Target, a tRNA methyltransferase from Bacillaceae (possibly one domain of it): MNLIKSVINNKINNITADELMKYAQQYSISLTNNEAVNIAGVLKGKKYDVFNDSERSVIIREISKIAGVKTAKEVNRLFLNLTRFG

Starting design, a nanobody numbered sequentially along its chain: EVQLVESGGGLVQTGGSLRLSCTASGSSSNIVREGWYRQVPGTQYELVAGILFGVVKIYEDSVKGRFTISRDNAKNTLYLQMNSLKPEDTGMYYCAGRDIDRPGQSWGQGTQVTVSS

Predicted complex (target, then binder):
């Protein structure tokens, strides 16, 4: 459990715009390159714990401001599938 | 529904190798997280190796350098190559996966790995 949590959090907090575009295409999430750059900038150096409901909600709200509610909901679904075991 | 079927377990001597396979019926290309878990009697499940987003490989520290996880998408099969096996690796090994489009995590029935001294 701690290993999965550590790797996922490290990936999210160090994710690049190129990676965001790649994952968006893979999971059919609507995202422009400019939005990806801005989202990556918001996440950099913040040390978010995506397994914490409050911290995850902060990330999703920032994504909603940048890329809109539809994209934010799609990203939230992805995060929940990454973080839940049941 | 997705069913996961493991195979490849068995009895092997210390230093030996096994390759575990996990084949899914009812495939999906939207897998977000998948991996191999093991349970030593009297303990909780622990992740042995995993793949996130189809590309990011994770290994538990005790197996790093000895185990390799991989996926063959054409065969819809997840593999765990286990080299340099130790008695501490003995346990029931399960594959599990989570896909963005369906609820819950799917688990296999398990395959026993026993490593003798």
């Amino acid at each position: 459990m701690n290993l999965i949590k550590s790797v996922i959090n490290n990936k999210i907090n160090n994710i690049t715009a190129d990676e965001l575009m790649k994952y968006a295409q893979q999971y059919s999430i609507s995202l422009t390159n400019n939005e990806a750059v801005n989202i990556a900038g918001v996440l950099k150096g913040k040390k978010y714990d995506v397994f914490n409901d409050s911290e995850r909600s902060v990330i999703i709200r920032e994504i909603s401001k940048i890329a809109g509610v539809k994209t934010a909901k799609e990203v939230n679904r992805l995060f929940l599938n990454l973080t839940r075991f049941g | 529904e997705v069913q996961l079927v493991e195979s490849g377990g068995g009895l092997v001597q210390t230093g030996g190798s096994l390759r575990l396979s996990c084949t899914a019926s009812g495939s999906s290309s939207n897998i977000v997280r998948e991996g191999w878990y093991r349970q030593v009697p009297g303990t909780q499940y622990e992740l042995v190796a995993g793949i996130l987003f189809g590309v990011v490989k994770i290994y538990e520290d005790s197996v790093k350098g000895r185990f390799t996880i991989s996926r063959d998408n054409a065969k819809n099969t997840l593999y765990l190559q286990m080299n340099s096996l130790k008695p501490e690796d003995t346990g029931m090994y399960y594959c599990a996966g989570r896909d963005i489009d369906r609820p819950g995590q799917s688990w296999g029935q398990g395959t026993q790995v026993t490593v003798s001294s």

The structures and binding effects described here were all computed; nothing was measured in the laboratory.

### Mutant 1: positions 100 and 105

The first mutant combined I to L at position 100 with Q to D at position 105, both in CDR3. I100 packed on the target's Y27, R77 and L78, while Q105 made only slight contact with F85 and G86. With both mutations, the binder was predicted to bind the target better, and it became the current lead. L100 kept its neighbors and added N81; D105 hydrogen-bonded to the backbone of G86. The fuller CDR3 contact may explain the gain, but the two mutations were not separated.

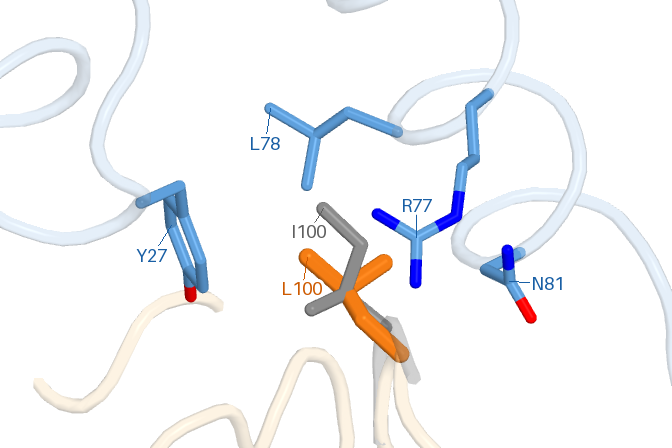
I to L at position 100, with the old side chain in gray, the new one in orange and target residues Y27, R77, L78 and N81 in blue. Dashes in these pictures mark polar contacts in a single prediction; only those that persist from model to model count as bonds in the text.

### Mutant 2: position 33

This mutant carried a single mutation, R to W at position 33 in CDR1. The R33 side chain hydrogen-bonded to the backbone of the target's N81, L82 and R84 and packed on F85. The mutation was predicted to be highly favorable for binding, and W33 entered the current lead. W33 gave up those hydrogen bonds but packed on both I4 and F85. A large aromatic side chain probably suited these nonpolar neighbors better than a charged one.

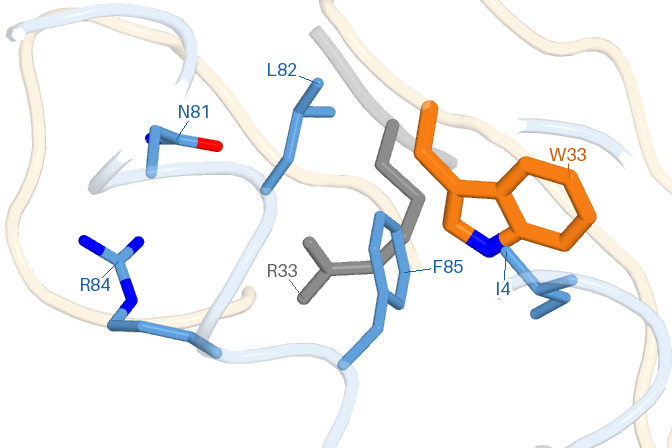
R to W at position 33, shown with target residues I4, N81, L82, R84 and F85.

### Mutant 3: positions 30 and 102

N to R at position 30 in CDR1 was tried together with R to K at position 102 in CDR3. N30 packed on the target's Y27, and the backbone of R102 hydrogen-bonded to R84. Against the current lead, this mutant was predicted to win on affinity, and both mutations were carried forward. R30 still packed on Y27 and added a side-chain hydrogen bond to its backbone, whereas K102 lost the bond to R84. The new bond at position 30 may have helped, although R30 also lay near the like-charged R77, and the pair was not tested apart.

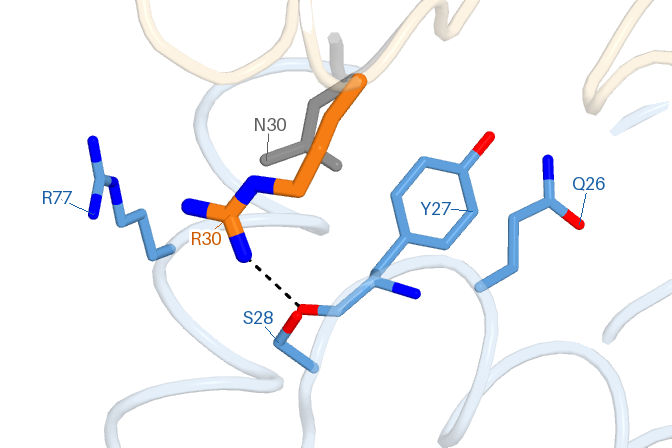
N to R at position 30, shown with target residues Q26, Y27, S28 and R77.

### Mutant 4: positions 55 and 56

Two neighboring CDR2 residues changed: V to D at position 55 and V to I at position 56. V55 lay at the edge of the target's Y23, and V56 made slight contact with V7, K11 and Y23. With these mutations the binder was again predicted to bind better, and the double mutant became the current lead. D55 formed a salt bridge with K22 and a hydrogen bond with Y23, while I56 packed on K11. The negative charge opposite K22 is the likeliest source of the gain, though I56 may have contributed.

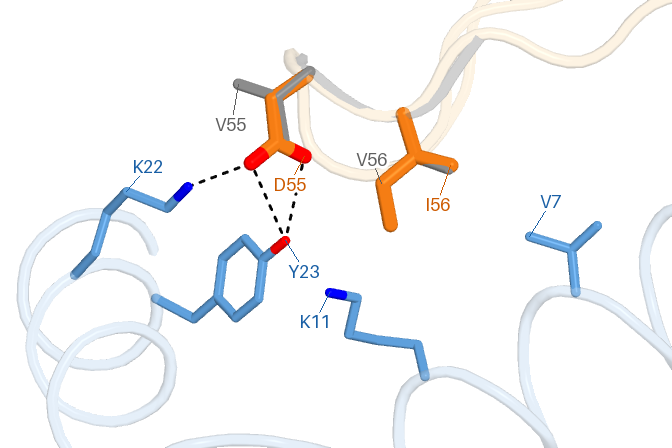
V to D at position 55 and V to I at position 56, shown with target residues V7, K11, K22 and Y23.

### Mutant 5: positions 58 and 100

I to Y at position 58 in CDR2 was paired with L to Q at position 100 in CDR3. I58 packed on the target's L3, I4 and V7, and L100 on Y27, R77, L78 and N81. The pair was predicted to be strongly unfavorable, so the current lead stood. Y58 kept all three neighbors. Q100 gained hydrogen bonds to R77 and N81 but packed only on Y27 and L78, and the salt bridge between the binder's D105 and the target's R84 disappeared. A polar side chain in place of L100 may have fitted this partly nonpolar site poorly, but Y58 cannot be excluded as the cause.

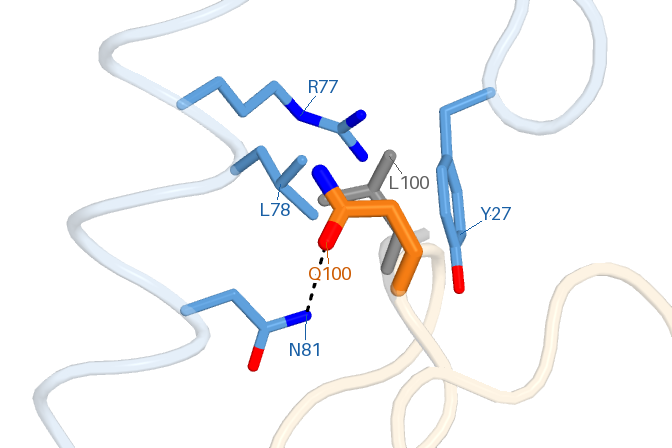
L to Q at position 100, shown with target residues Y27, R77, L78 and N81.

### Mutant 6: positions 30 and 104

This mutant joined R to G at position 30 with G to I at position 104. R30 packed on the target's Y27 and hydrogen-bonded to its backbone, close to R77; G104 only grazed R84. Against the current lead, the mutant was predicted to tie on affinity, and neither mutation was kept. G30 retained little contact with Y27, and I104 gained nothing of note. Losing the R30 bond may have been offset by removing a positive charge from beside R77.

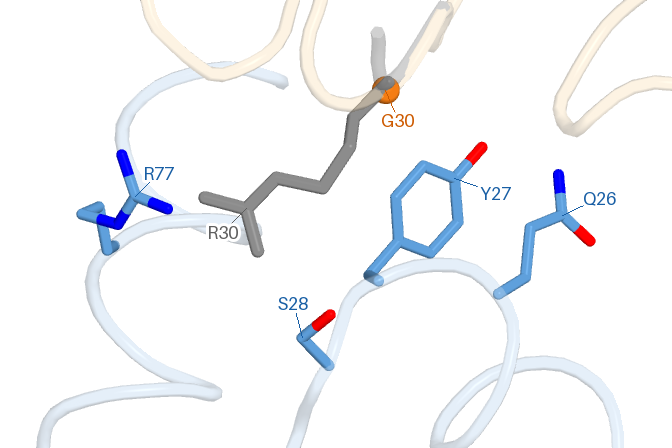
R to G at position 30, shown with target residues Q26, Y27, S28 and R77.

### Mutant 7: position 98

R to D at position 98 in CDR3 was tested alone. The R98 side chain hydrogen-bonded to the backbone of the target's N81 and R84 and packed on N81, R84 and F85. Given this mutation, the binder was predicted to bind far worse, and R98 was retained. D98 formed a salt bridge with R84 and a hydrogen bond with N81, but contact with F85 was lost, as was the salt bridge from D105 to R84. The shorter side chain probably could not replace the broad contact made by R98, even with a favorable charge pairing.

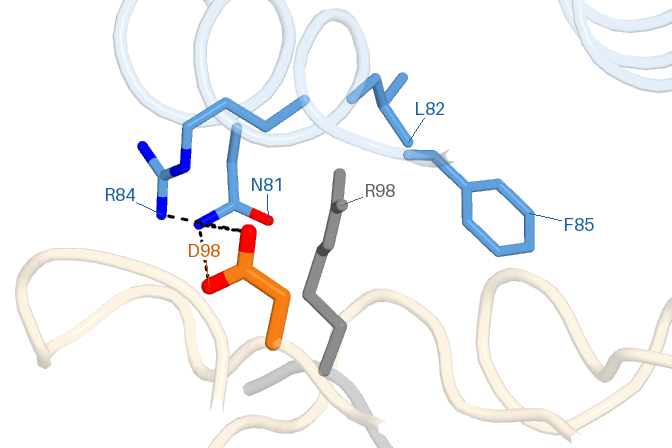
R to D at position 98, shown with target residues N81, L82, R84 and F85.

### Mutant 8: positions 55 and 101

D to S at position 55 accompanied D to P at position 101. D55 held a salt bridge with the target's K22 and a hydrogen bond with Y23; D101 held a salt bridge with R77. The combination was predicted to be unfavorable, and the current lead was unchanged. S55 and P101 kept only marginal contact with these residues. Losing two negative charges opposite positive ones plausibly accounts for the result, without showing which mattered more.

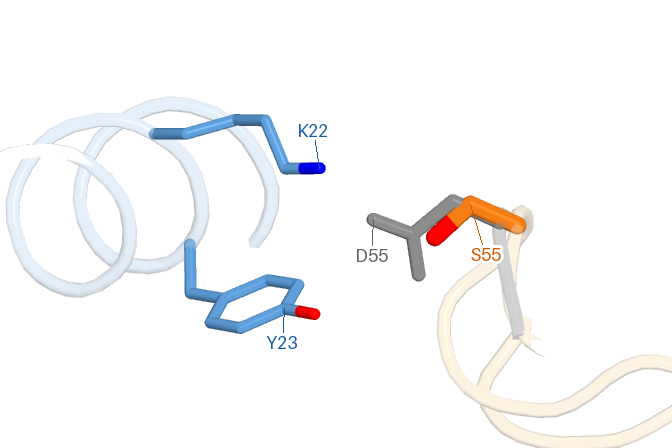
D to S at position 55, shown with target residues K22 and Y23.

### Mutant 9: positions 31 and 56

I to W at position 31 in CDR1 was combined with I to L at position 56 in CDR2. The backbone of I31 hydrogen-bonded to the target's Y27, and I56 packed on K11. Against the current lead, the mutant was predicted to lose heavily on affinity and was set aside. W31 kept the backbone bond and L56 added contact with V7, yet R30 no longer packed on Y27 and R98 lost its contact with F85. The bulk of W31 may have disturbed its surroundings, but the mutations were not separated.

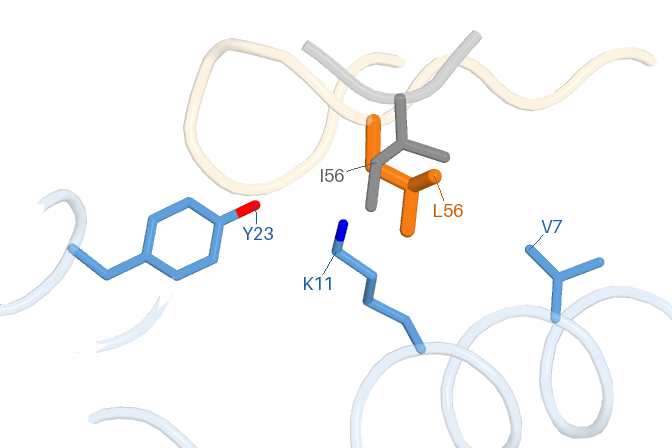
I to L at position 56, shown with target residues V7, K11 and Y23.

### Mutant 10: positions 52 and 55

L to V at position 52 and D to Y at position 55 were made together in CDR2. L52 packed on the target's I8, and D55 paired with K22 and hydrogen-bonded to Y23. With both mutations, the binder was predicted to bind far worse, and the current lead held. V52 still packed on I8 and also reached L82. Y55 packed on Y23 but lost the salt bridge, a likely part of the cost; elsewhere, W33 lost its contact with I4.

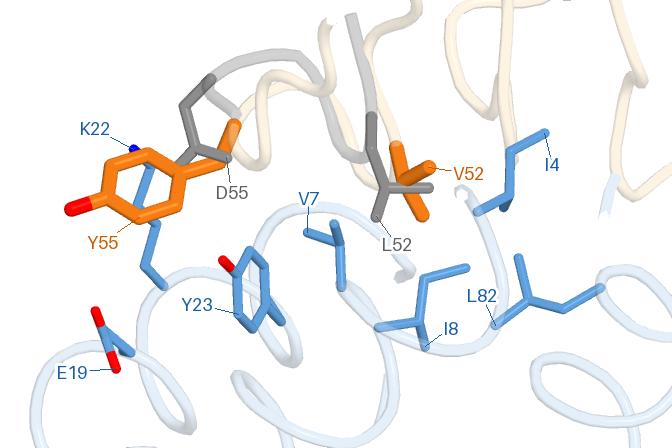
D to Y at position 55 and L to V at position 52, shown with target residues I4, V7, I8, E19, K22, Y23 and L82.

### Mutant 11: positions 32 and 53

V to I at position 32 in CDR1 was paired with F to L at position 53 in CDR2. V32 packed on the target's Y27; F53 packed on Y23, Y27 and L82, and its backbone hydrogen-bonded to Q26. The pair was predicted to be strongly unfavorable and was not carried forward. I32 gained N81 and L82, and L53 kept every listed contact, so the contacts at these two positions do not explain the loss. Losing the aromatic ring beside Y23 and Y27 is one possible reason.

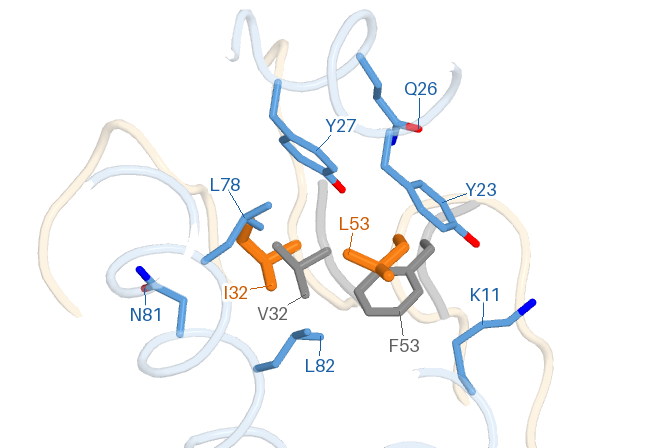
F to L at position 53 and V to I at position 32, shown with target residues K11, Y23, Q26, Y27, L78, N81 and L82.

### Mutant 12: positions 52 and 59

L to D at position 52 was tried with Y to F at position 59. L52 packed on the target's I8, and Y59 lay only at the margin of L3. Against the current lead, this mutant was predicted to lose heavily on affinity, and L52 and Y59 stayed. The model did not settle on a reliable bound arrangement, so no new contacts can be described. A negative charge replacing a nonpolar side chain near I8 is a plausible cause.

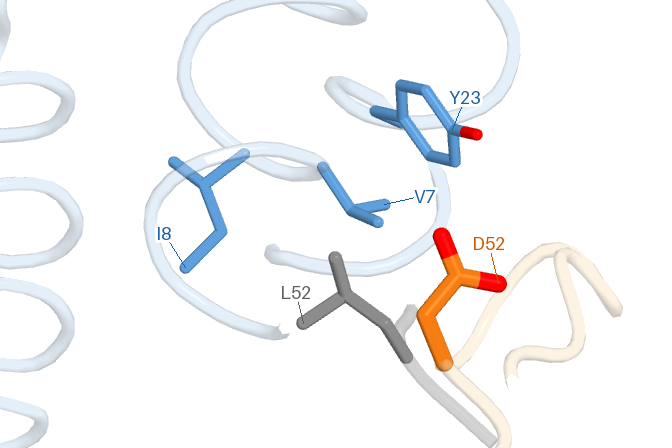
L to D at position 52, laid onto the earlier design's pose, with target residues V7, I8 and Y23.

### Mutant 13: positions 53 and 55

F to T at position 53 was joined by D to I at position 55. F53 packed on the target's Y23, Y27 and L82, while D55 paired with K22 and hydrogen-bonded to Y23. Given both mutations, the binder was predicted to bind far worse, leaving the current lead in place. T53 gained a hydrogen bond to Y23 but lost L82; I55 packed on Y23 without the salt bridge. The loss of aromatic bulk and of negative charge probably both counted, in unknown proportion.

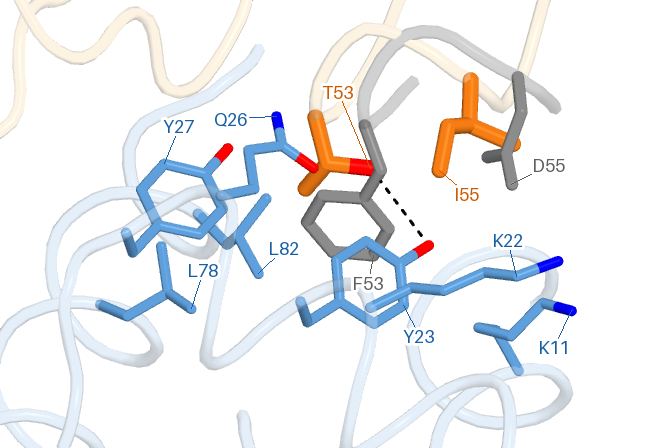
F to T at position 53 and D to I at position 55, shown with target residues K11, K22, Y23, Q26, Y27, L78 and L82.

### Mutant 14: positions 52 and 55

L to I at position 52 was combined with D to P at position 55. As before, L52 packed on the target's I8, and D55 engaged K22 and Y23. The combination was predicted to be strongly unfavorable, and neither mutation was adopted. I52 kept I8 and added F85, whereas P55 only packed on Y23. The missing charge opposite K22 again offers a reasonable partial explanation, although the altered shape at position 52 may also have mattered.

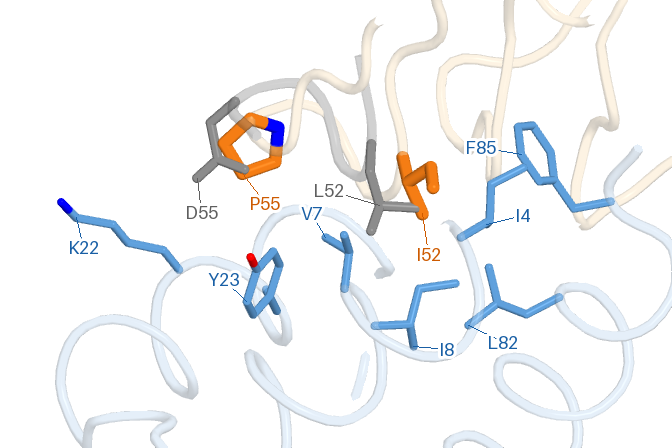
L to I at position 52 and D to P at position 55, shown with target residues I4, V7, I8, K22, Y23, L82 and F85.

### Mutant 15: positions 32 and 53

V to P at position 32 was tested with F to L at position 53. V32 packed on the target's Y27, and F53 on Y23, Y27 and L82. Against the current lead, the mutant was predicted to lose heavily on affinity and was dropped. P32 packed on L78 instead of Y27, and L53 exchanged L82 for L78; the backbone bonds from D99 to N81 and from P103 to R84 also disappeared. The loss of the aromatic ring at position 53 may have contributed, but the effect of P32 was not isolated.

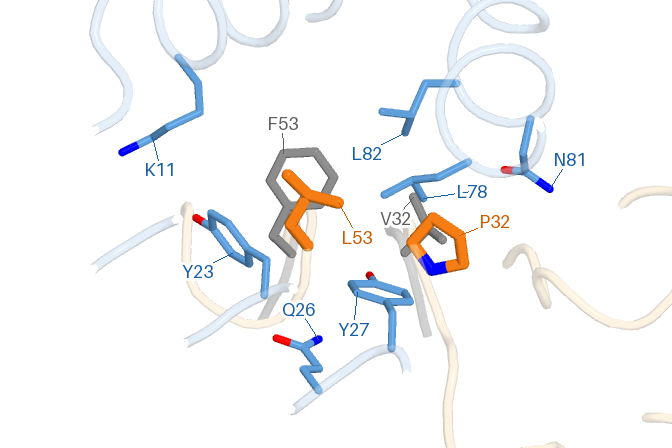
F to L at position 53 and V to P at position 32, shown with target residues K11, Y23, Q26, Y27, L78, N81 and L82.

### Mutant 16: positions 30 and 59

R to Y at position 30 accompanied Y to R at position 59. R30 packed on the target's Y27 and hydrogen-bonded to its backbone; Y59 made only slight contact with L3. With these mutations, the binder was predicted to bind no differently, and the current lead was retained. Y30 packed on Q26, Y27 and S28 and hydrogen-bonded to S28, while R59 remained peripheral. The new contacts at position 30 may simply have balanced those lost.

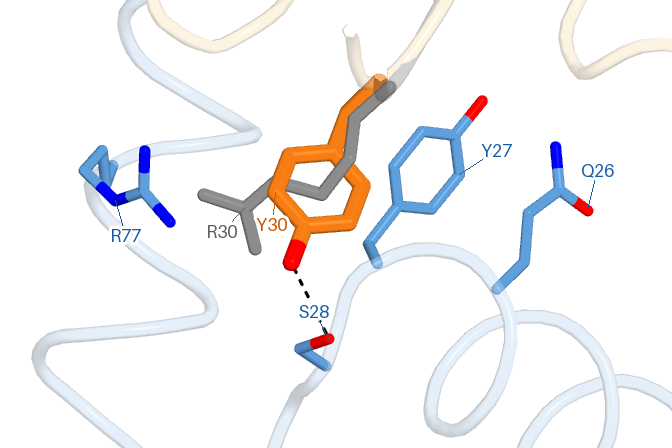
R to Y at position 30, shown with target residues Q26, Y27, S28 and R77.

### The best design and what the target favors

The best design was the lead established by mutant 4, predicted to bind far better than the starting design: EVQLVESGGGLVQTGGSLRLSCTASGSSSRIVWEGWYRQVPGTQYELVAGILFGDIKIYEDSVKGRFTISRDNAKNTLYLQMNSLKPEDTGMYYCAGRDLDKPGDSWGQGTQVTVSS

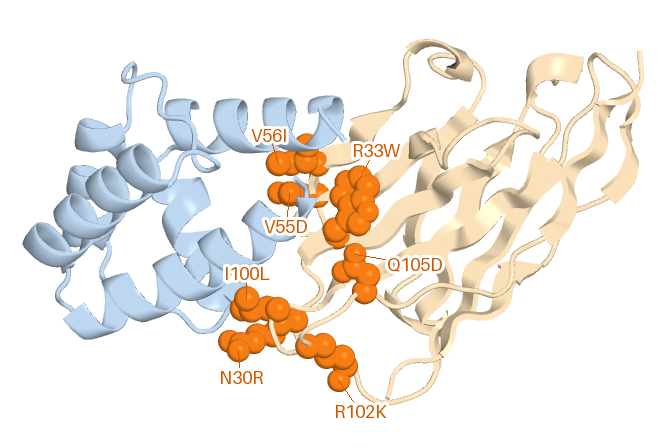
The whole final complex, with the target in pale blue, the binder in pale orange and the side chains that differ from the start as orange spheres.

The predictions favor a mostly nonpolar binder surface edged with well-placed charges. The clearest evidence comes from the two positions tested alone: a large aromatic at position 33, against the target's I4 and F85, and a long, positively charged R at position 98, reaching N81, R84 and F85.

In CDR2, the predictions favor L at position 52 and F at position 53; every replacement there fared far worse, though always alongside another mutation. An acid at position 55 suits K22, and all four replacements of D55 lost, again in pairs. A nonpolar residue at position 100 and acids at positions 101 and 105, near R77 and R84, also appear useful, with less certainty.

Position 30 seems tolerant, since G and Y each tied with R in paired mutants. Peripheral positions 59 and 104 offered no clear gain. The predictions advise against placing a charge at position 52, shortening R98 or removing the acid facing K22. They also counsel caution with W at position 31 and with changes at position 32, whose separate effects remain unknown.